# Pairing a minibinder with the edge of a bacterial thioesterase

An exposed β-strand poses a particular chemical problem. Its backbone offers hydrogen bonds to any well-aligned partner, while the surrounding side chains mix oily surfaces with charges that are costly to shield from water. The site studied here, on the bacterial Tol-Pal system-associated acyl-CoA thioesterase, combines such a strand with helical surface and a polar loop. Every structure and binding effect described below is computed, and none has been measured.

Target sequence: MDVNRIKVRVYYEDTDFGGVVYYAKYLRYLEQGRTEFFRERGVNLSECQKNGVLFAVTDVHIRYRASARYDDLLDVETSLSDLRKASMTFDTRIFNPEGVLLVTSRTRVACMNERGRATRIPPEILRKLSAKQDDPEDPAAGSAG

Starting binder, 81 residues: EDEELEIEVRIFPKSIDEGNATYQFEVIVRLERDGKKKKVRLEEDVTLEKSDDDGESSELSEFLREQFEQIIEEALREAFQ

In silico complex, binder last:
């Protein structure tokens, strides 16, 4: 499966007095998941920015099903559900250590230039995001060029 | 039965010129609690000024991120009143 997974620890700074994660803090967990999804495919967002290529959120839809609490080690699962010439859509699911689904989200990200205008995703980045990761146990993955 | 919360955010460019970019944030919060439904819609414009100092961190991206979170928190506060 073409899903990227990371672990995120909930710290006190993320929570209210009762140890429950503030709803807006989940946006940071979503962002971390997307950043690592890019990194896993060889796309370094800070290098993109240095080259005048920005990826900016244009739409987020978050559904909250259950709460995360202080000291939870969350599983953040991120997948790319749609890839277009100038935008992409990520699906993210967040689970607690017991496997309970806490949050689902769908996030649309647009490629933008330094002037803040939408622009096409550079072809080399499109190729990296479209390529399936090679897995030694799955020889049917991908084709070179 | 359970508390249900959904948040939608959309970001639209309103104007872009040489020194400024203005974006409209639309935040919709849908809360279902104790059998009652509540919907809050908040629209705010955020103007991003061109910075002479880019620094090594993505100050532009961090500023937008902070505005994004603040607008969402404001909408949530209204929804839970």
């Amino acid at each position: 499966m073409d899903v990227n997974r990371i672990k995120v620890r909930v710290y006190y700074e993320d929570t209210d007095f009762g140890g429950v994660v503030y709803y807006a803090k989940y946006l940071r967990y979503l962002e971390q998941g997307r950043t690592e999804f890019f990194r896993e495919r060889g796309v370094n967002l800070s290098e993109c920015q240095k080259n005048g290529v920005l990826f900016a959120v244009t739409d987020v839809h978050i559904r909250y099903r259950a709460s995360a609490r202080y000291d939870d080690l969350l599983d953040v699962e991120t997948s790319l559900s749609d890839l277009r010439k100038a935008s992409m859509t990520f699906d993210t699911r967040i689970f607690n250590p017991e496997g309970v689904l806490l949050v689902t989200s769908r996030t649309r990200v647009a490629c933008m230039n330094e002037r803040g205008r939408a622009t096409r995703i550079p072809p080399e980045i499109l190729r990296k995001l479209s390529a399936k990761q090679d897995d030694p146990e799955d020889p049917a993955a991908g084709s070179a060029g | 039965e359970d508390e249900e919360l959904e948040i939608e955010v959309r970001i639209f460019p309103k104007s872009i010129d040489e020194g400024n970019a203005t974006y409209q944030f639309e935040v919709i919060v849908r809360l279902e609690r104790d059998g009652k439904k509540k919907k809050v819609r908040l629209e705010e414009d955020v103007t991003l000024e061109k910075s002479d100092d880019d620094g090594e961190s993505s100050e532009l991206s961090e500023f937008l991120r902070e505005q994004f979170e603040q607008i969402i928190e404001e909408a949530l506060r209204e929804a839970f009143q």

The binder's first strand pairs with the target's strand from Thr58 to Tyr64. The binder's helix lies across target Tyr23, Ala24 and Leu27 and forms salt bridges with target Arg28 and Glu31. Each candidate adds changes to the incumbent, the best design so far, and is compared with it.

## E8Y/E66S

With E8Y/E66S, predicted affinity increases. Binder Glu8 rests against target His61, and Tyr8 keeps that contact while adding a hydrogen bond. On the binder's helix, Glu66 only grazes target Arg28, and Ser66 makes no lasting contact. An aromatic ring with a hydroxyl plausibly suits histidine, though the two changes cannot be separated. This candidate becomes the incumbent.

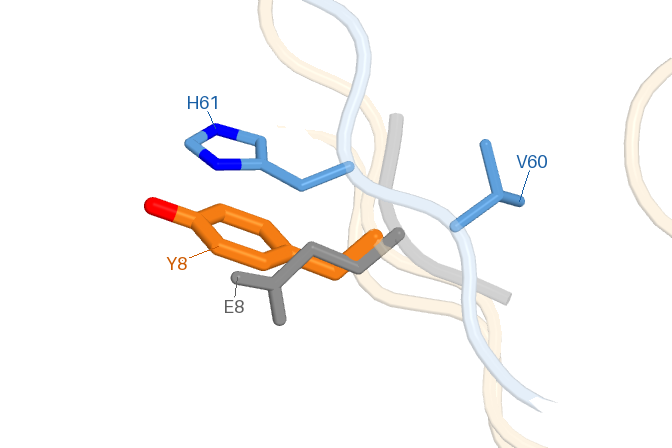
E8Y beside target Val60 and His61, with the old side chain gray, the new one orange and target residues blue. Only one of the repeated predictions is pictured each time, with dashes for its possible hydrogen bonds; the text follows the consensus of the predictions, so the two can differ.

## E59A/L76Y

The modelled interaction gets weaker with E59A/L76Y. Binder position 59 has no persistent contact before or after. Tyr76 meets target Tyr23 as Leu76 does, but binder Phe80 loses its hold on that ring. The larger side chain may crowd its neighbour, so the incumbent stays.

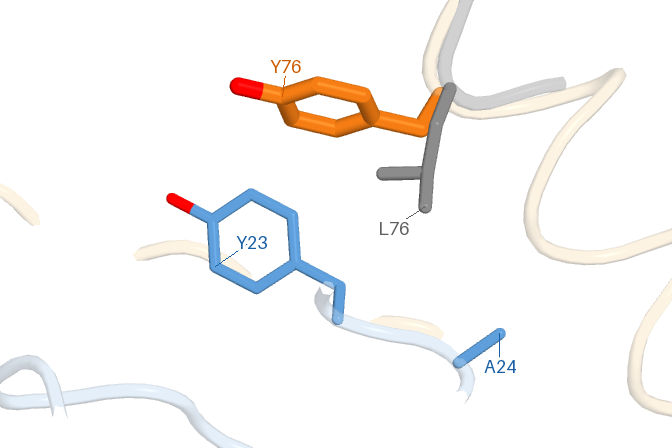
L76Y with target Tyr23 and Ala24.

## E6D/I7V

E6D/I7V leaves predicted affinity about the same. Binder Asp6 preserves the salt bridge to target Arg63. Binder Val7, like isoleucine, bonds through its backbone to target Ile62 and leans against target Tyr64. Both side chains shrink by a carbon but keep their chemistry. Neither change is carried forward.

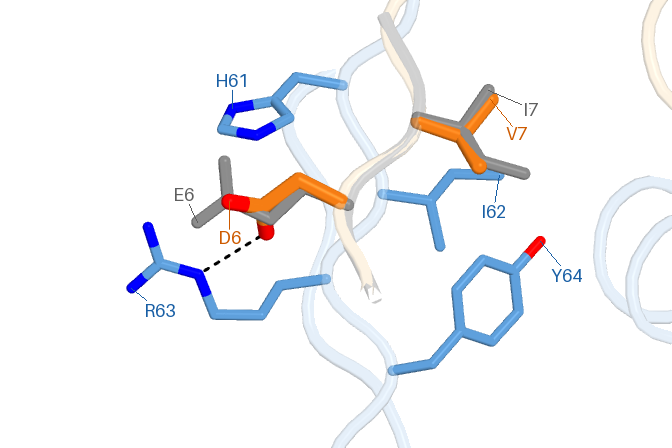
E6D/I7V with target His61, Ile62, Arg63 and Tyr64.

## E6D/I72V

For E6D/I72V, the modelled interaction is essentially unchanged. Binder Asp6 again pairs with target Arg63. Binder Ile72 covers target Ala24 and Leu27, whereas valine reaches only Leu27. Binder Phe68 also picks up that leucine, perhaps offsetting the loss. The incumbent stands.

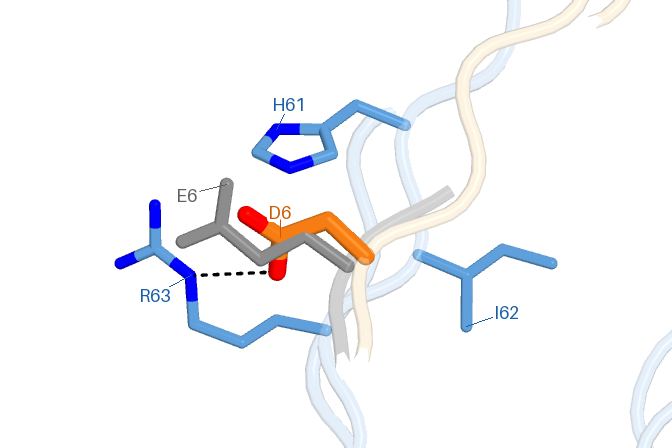
E6D with target His61, Ile62 and Arg63.

## I7K/I11E

Predicted affinity decreases sharply with I7K/I11E, which is set aside. In the incumbent, binder Ile7 and Ile11 form backbone hydrogen bonds near either end of the paired strand and lie against target Tyr64 and Thr58, respectively. The candidate has no reliably predicted placement, so its contacts are unknown. Replacing strand-favoring, nonpolar residues with charges could disrupt the pairing or the binder's own fold.

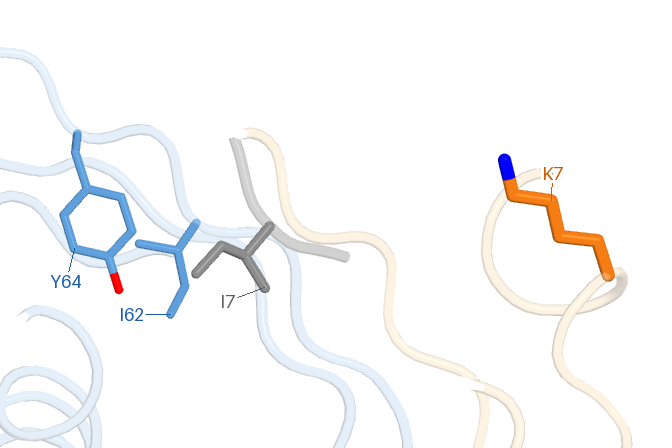
I7K laid onto the earlier design's pose, with target Ile62 and Tyr64.

## I7F/I72K

I7F/I72K makes the modelled interaction much weaker and is dropped. Again, no trustworthy complex emerges. Binder Phe7 may be too bulky for isoleucine's place beside target Tyr64, while binder Lys72 would bring a charge to the nonpolar target residues Ala24 and Leu27. Either change could be responsible.

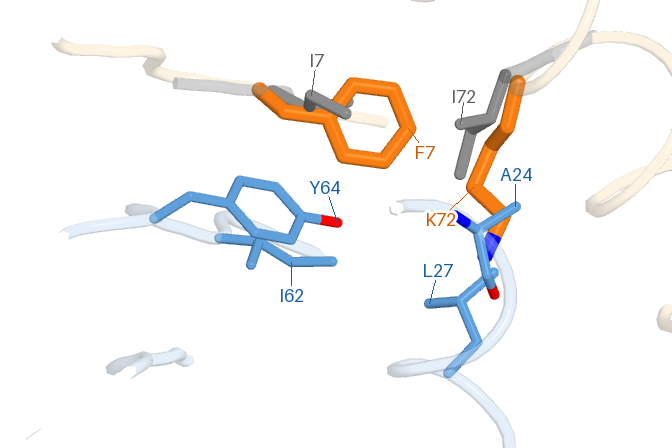
I7F/I72K laid onto the earlier design's pose, with target Ala24, Leu27, Ile62 and Tyr64.

## L60I/F68Y

With L60I/F68Y, predicted affinity holds roughly level. Binder Leu60 only skims the target, while Ile60 settles against target Met112 and Arg115. Binder Tyr68 keeps phenylalanine's contact with target Val60 but exchanges Val57 and Thr58 for Leu27. The gains and losses appear to balance, and the incumbent remains.

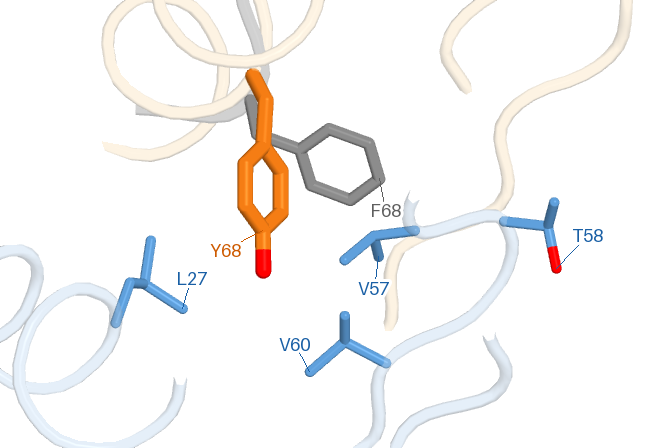
F68Y with target Leu27, Val57, Thr58 and Val60.

## I11M/S57A

The modelled interaction gets stronger with I11M/S57A. Binder Met11 retains isoleucine's backbone bond and side-chain contact with target Thr58. Where binder Ser57 has no lasting partner, Ala57 nestles against target Gln49 and Leu54, and binder Leu60 now engages Leu54 too. Alanine favors helices and is easier to bury than serine, which may help, although methionine could also contribute. This is the new incumbent.

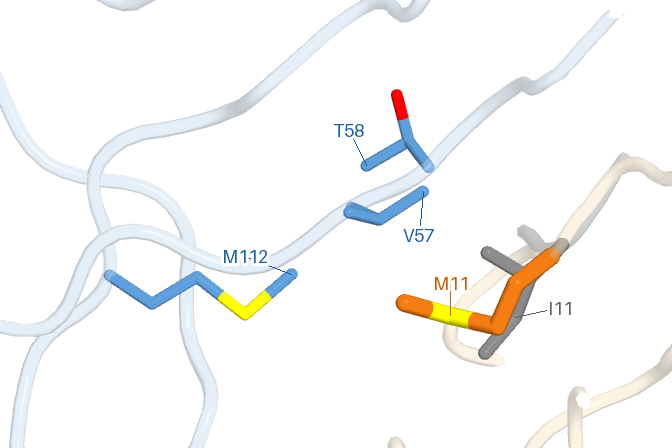
I11M with target Val57, Thr58 and Met112.

## E6D/E56P

E6D/E56P has little effect on predicted affinity and is not kept. This time binder Asp6 gives up the salt bridge to target Arg63 and hydrogen-bonds to target His61. Binder loop position 56 stays clear of the target as either glutamate or proline. The acid at position 6 apparently has a choice of partners.

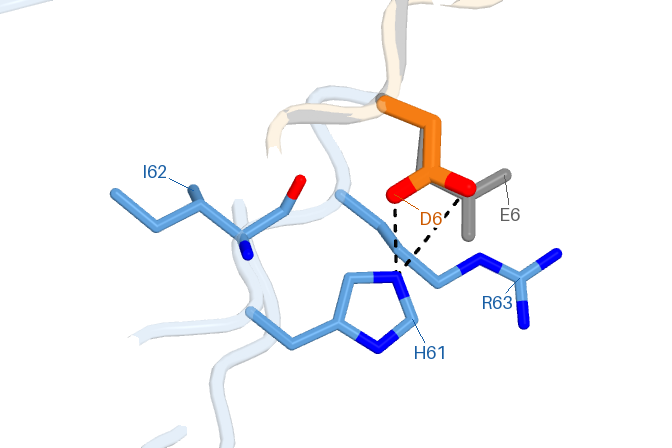
E6D with target His61, Ile62 and Arg63.

## E6D/I7V

Applied to the current incumbent, E6D/I7V again leaves the modelled interaction about as strong. Binder Asp6 holds target Arg63, and binder Val7 maintains isoleucine's contacts with target Ile62 and Tyr64. A smaller β-branched residue seems sufficient here, but offers no reason to replace the incumbent.

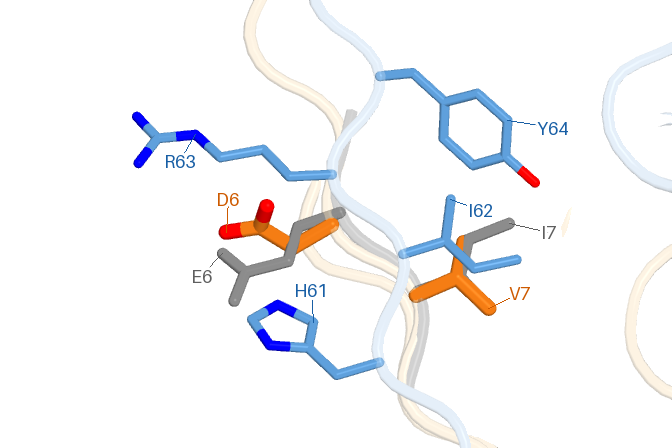
E6D/I7V with target His61, Ile62, Arg63 and Tyr64.

## I7H/A57Y

Predicted affinity decreases with I7H/A57Y. Binder His7 keeps isoleucine's contacts, adding a hydrogen bond to target Tyr64 and side-chain contact with target Ile62. Binder Tyr57 stays on target Gln49 but leaves Leu54 for Glu114 and Arg115. The extra contacts do not explain the decline, which may reflect the cost of burying a polar ring or fitting a bulky one. The incumbent stays.

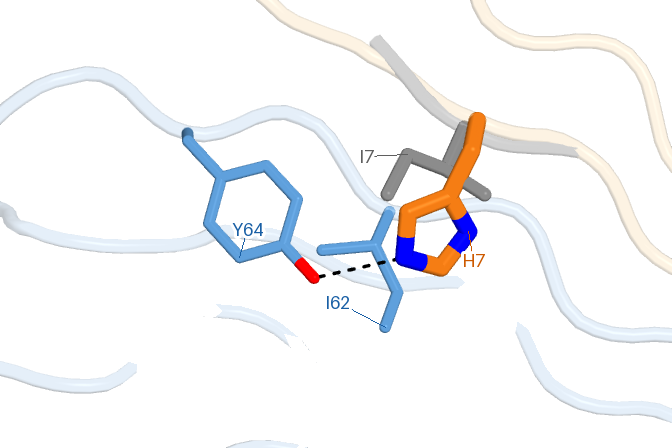
I7H with target Ile62 and Tyr64.

## E18K/L76V

After E18K/L76V, the modelled interaction is much as before. Binder position 18 only brushes target Arg115 with either charge, which may explain why the reversal is tolerated. Binder Val76 still reaches target Tyr23, so a smaller aliphatic side chain can serve there. Neither change is adopted.

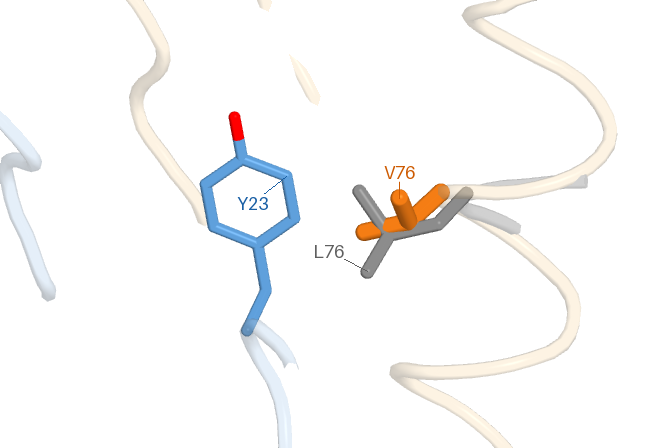
L76V with target Tyr23.

## K50R/A57D

K50R/A57D produces no clear shift in predicted affinity. Binder Lys50 hardly reaches the target, but Arg50 lies along target Arg115 and hydrogen-bonds to its backbone. Binder Asp57 loses alanine's contacts with target Gln49 and Leu54 and sits near the like-charged target Glu114. A gain may be cancelling a loss, or both may matter little. The incumbent is retained.

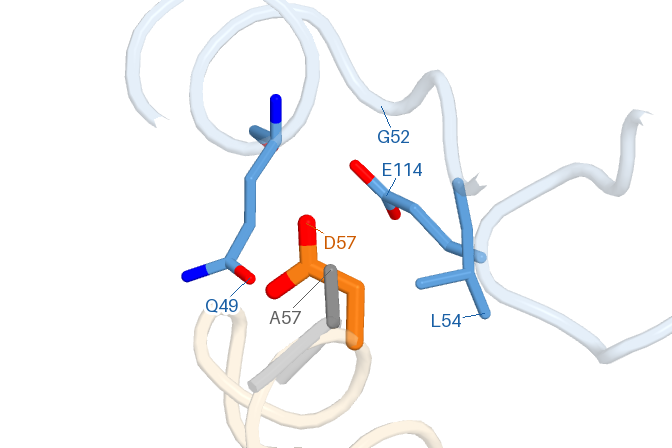
A57D with target Gln49, Gly52, Leu54 and Glu114.

## E3D/L76R

With E3D/L76R, the modelled interaction gets far weaker. Binder Glu3 hydrogen-bonds to target Tyr23, and the shorter Asp3 does not. Binder Arg76 replaces leucine's nonpolar contact with that tyrosine by a hydrogen bond. The binder also moves, with its Ile16 releasing target Arg117 and its Ala57 leaving target Leu54. Disturbing the surroundings of Tyr23 seems to unsettle distant contacts, and the candidate is discarded.

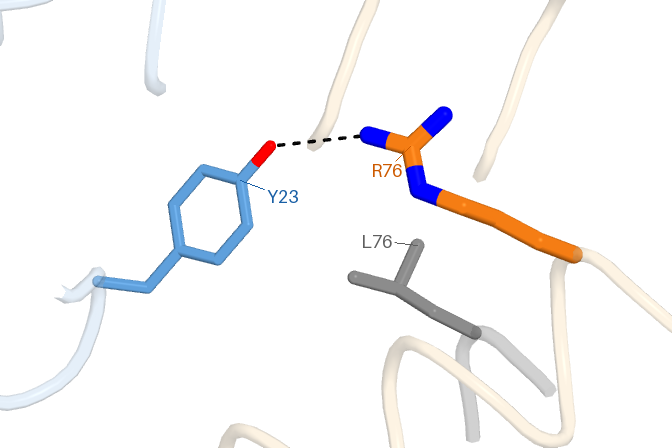
L76R with target Tyr23, the old binder laid onto the new pose.

## E6Q/L60I

E6Q/L60I decreases predicted affinity and is left behind. Binder Gln6, now neutral, leaves target Arg63 for His61, while binder position 60 moves from target Leu54 to Glu114. The strand appears to slip: binder Glu3 takes over Leu5's backbone bond to target Tyr64, and binder Ile7 loses its bond to target Ile62. Because L60I was tolerated earlier, the lost charge is the likelier cause, though the background differs.

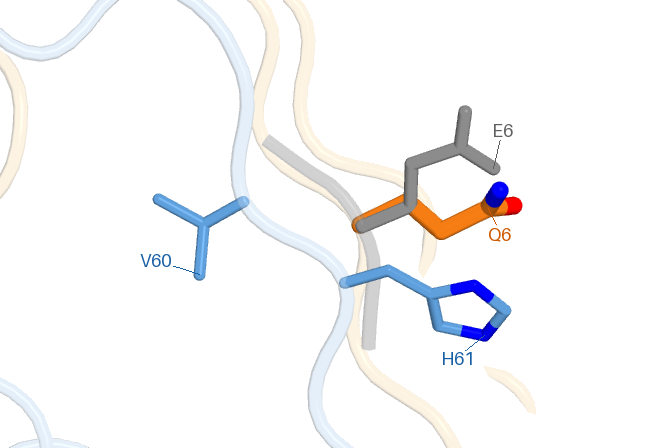
E6Q with target Val60 and His61, the old binder laid onto the new pose.

## V9A/E69D

Predicted affinity is about the same with V9A/E69D. Binder Ala9 keeps the backbone bond to target Val60 but loses valine's side-chain contact. Binder Asp69 preserves glutamate's salt bridge to target Arg28. Backbone pairing and charge seem to matter more here than side-chain size. The incumbent continues.

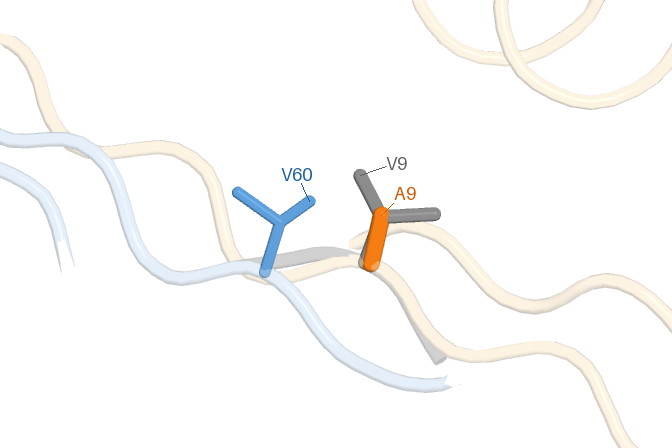
V9A with target Val60.

## E6D/D17T

The modelled interaction scarcely changes with E6D/D17T. Binder Asp6 loses the salt bridge and only lightly contacts target His61, Ile62 and Arg63, so that bridge is evidently not essential in itself. Binder Thr17 gives up aspartate's marginal contact with target Arg115. Neither change is taken up.

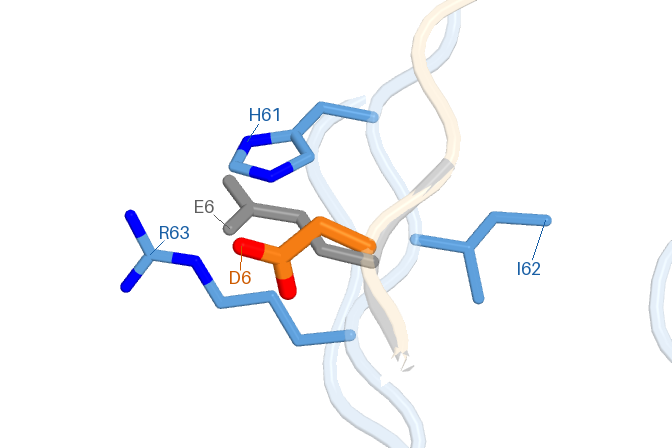
E6D with target His61, Ile62 and Arg63.

## L60Y/E69R

L60Y/E69R brings a large decrease in predicted affinity. Binder Tyr60 abandons target Leu54 for Glu114 and Arg115, and binder Arg69 puts a positive charge beside target Arg28 where glutamate forms a salt bridge. The binder shifts, its Glu3 again displacing Leu5 as the backbone partner of target Tyr64. Repulsion is a plausible cause, but tyrosine's bulk may contribute. The incumbent is kept.

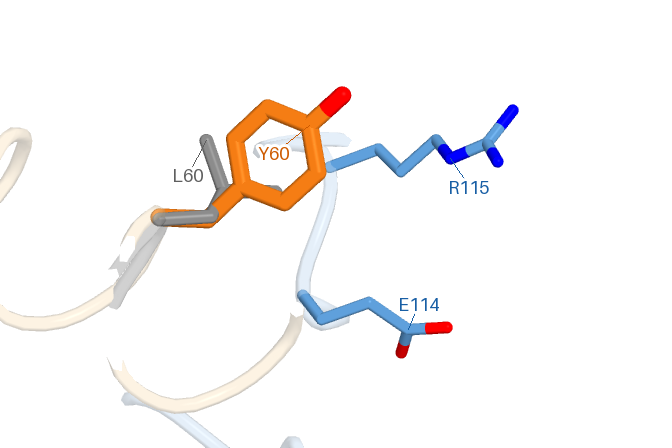
L60Y with target Glu114 and Arg115, the old binder laid onto the new pose.

## What this target wants from a binder

The best design overall carries E8Y/E66S/I11M/S57A. Its modelled interaction is much stronger than that of the starting design, and its interface is predicted with confidence.

Final sequence: EDEELEIYVRMFPKSIDEGNATYQFEVIVRLERDGKKKKVRLEEDVTLEKSDDDGEASELSEFLRSQFEQIIEEALREAFQ

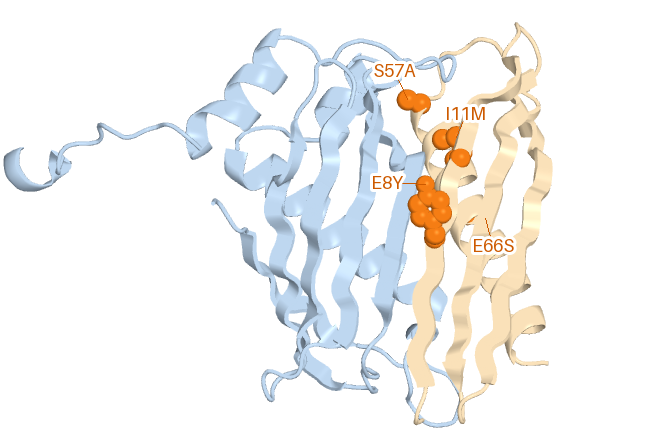
The final complex, with the target pale blue, the binder pale orange and side chains that differ from the start as orange spheres.

Because the changes come in pairs, preferences at single positions remain inferences. The predictions favor a strand held in register, with binder positions 5, 7, 9 and 11 bonded to the backbone of target Tyr64, Ile62, Val60 and Thr58. Binder position 7 suits isoleucine or valine, position 9 tolerates alanine, and position 11 suits methionine or isoleucine. Tyrosine at binder position 8 fits target His61, and an acid at position 6 appears useful even without a persistent salt bridge.

On the binder's helix, the predictions favor modest aliphatic side chains at 72 and 76, facing target Ala24, Leu27 and Tyr23, with Phe80 also against Tyr23. They accept either phenylalanine or tyrosine at binder position 68, near target Val60, and favor an acid at 69 opposite target Arg28. Binder Ala57 and Leu60 cover target Leu54, though that patch allows alternatives.

The weaker predictions point to what to avoid in the binder: charges at the nonpolar positions 7, 11, 72 and 76, rings at 7, 57, 60 and 76, and a positive charge facing the target's Arg28.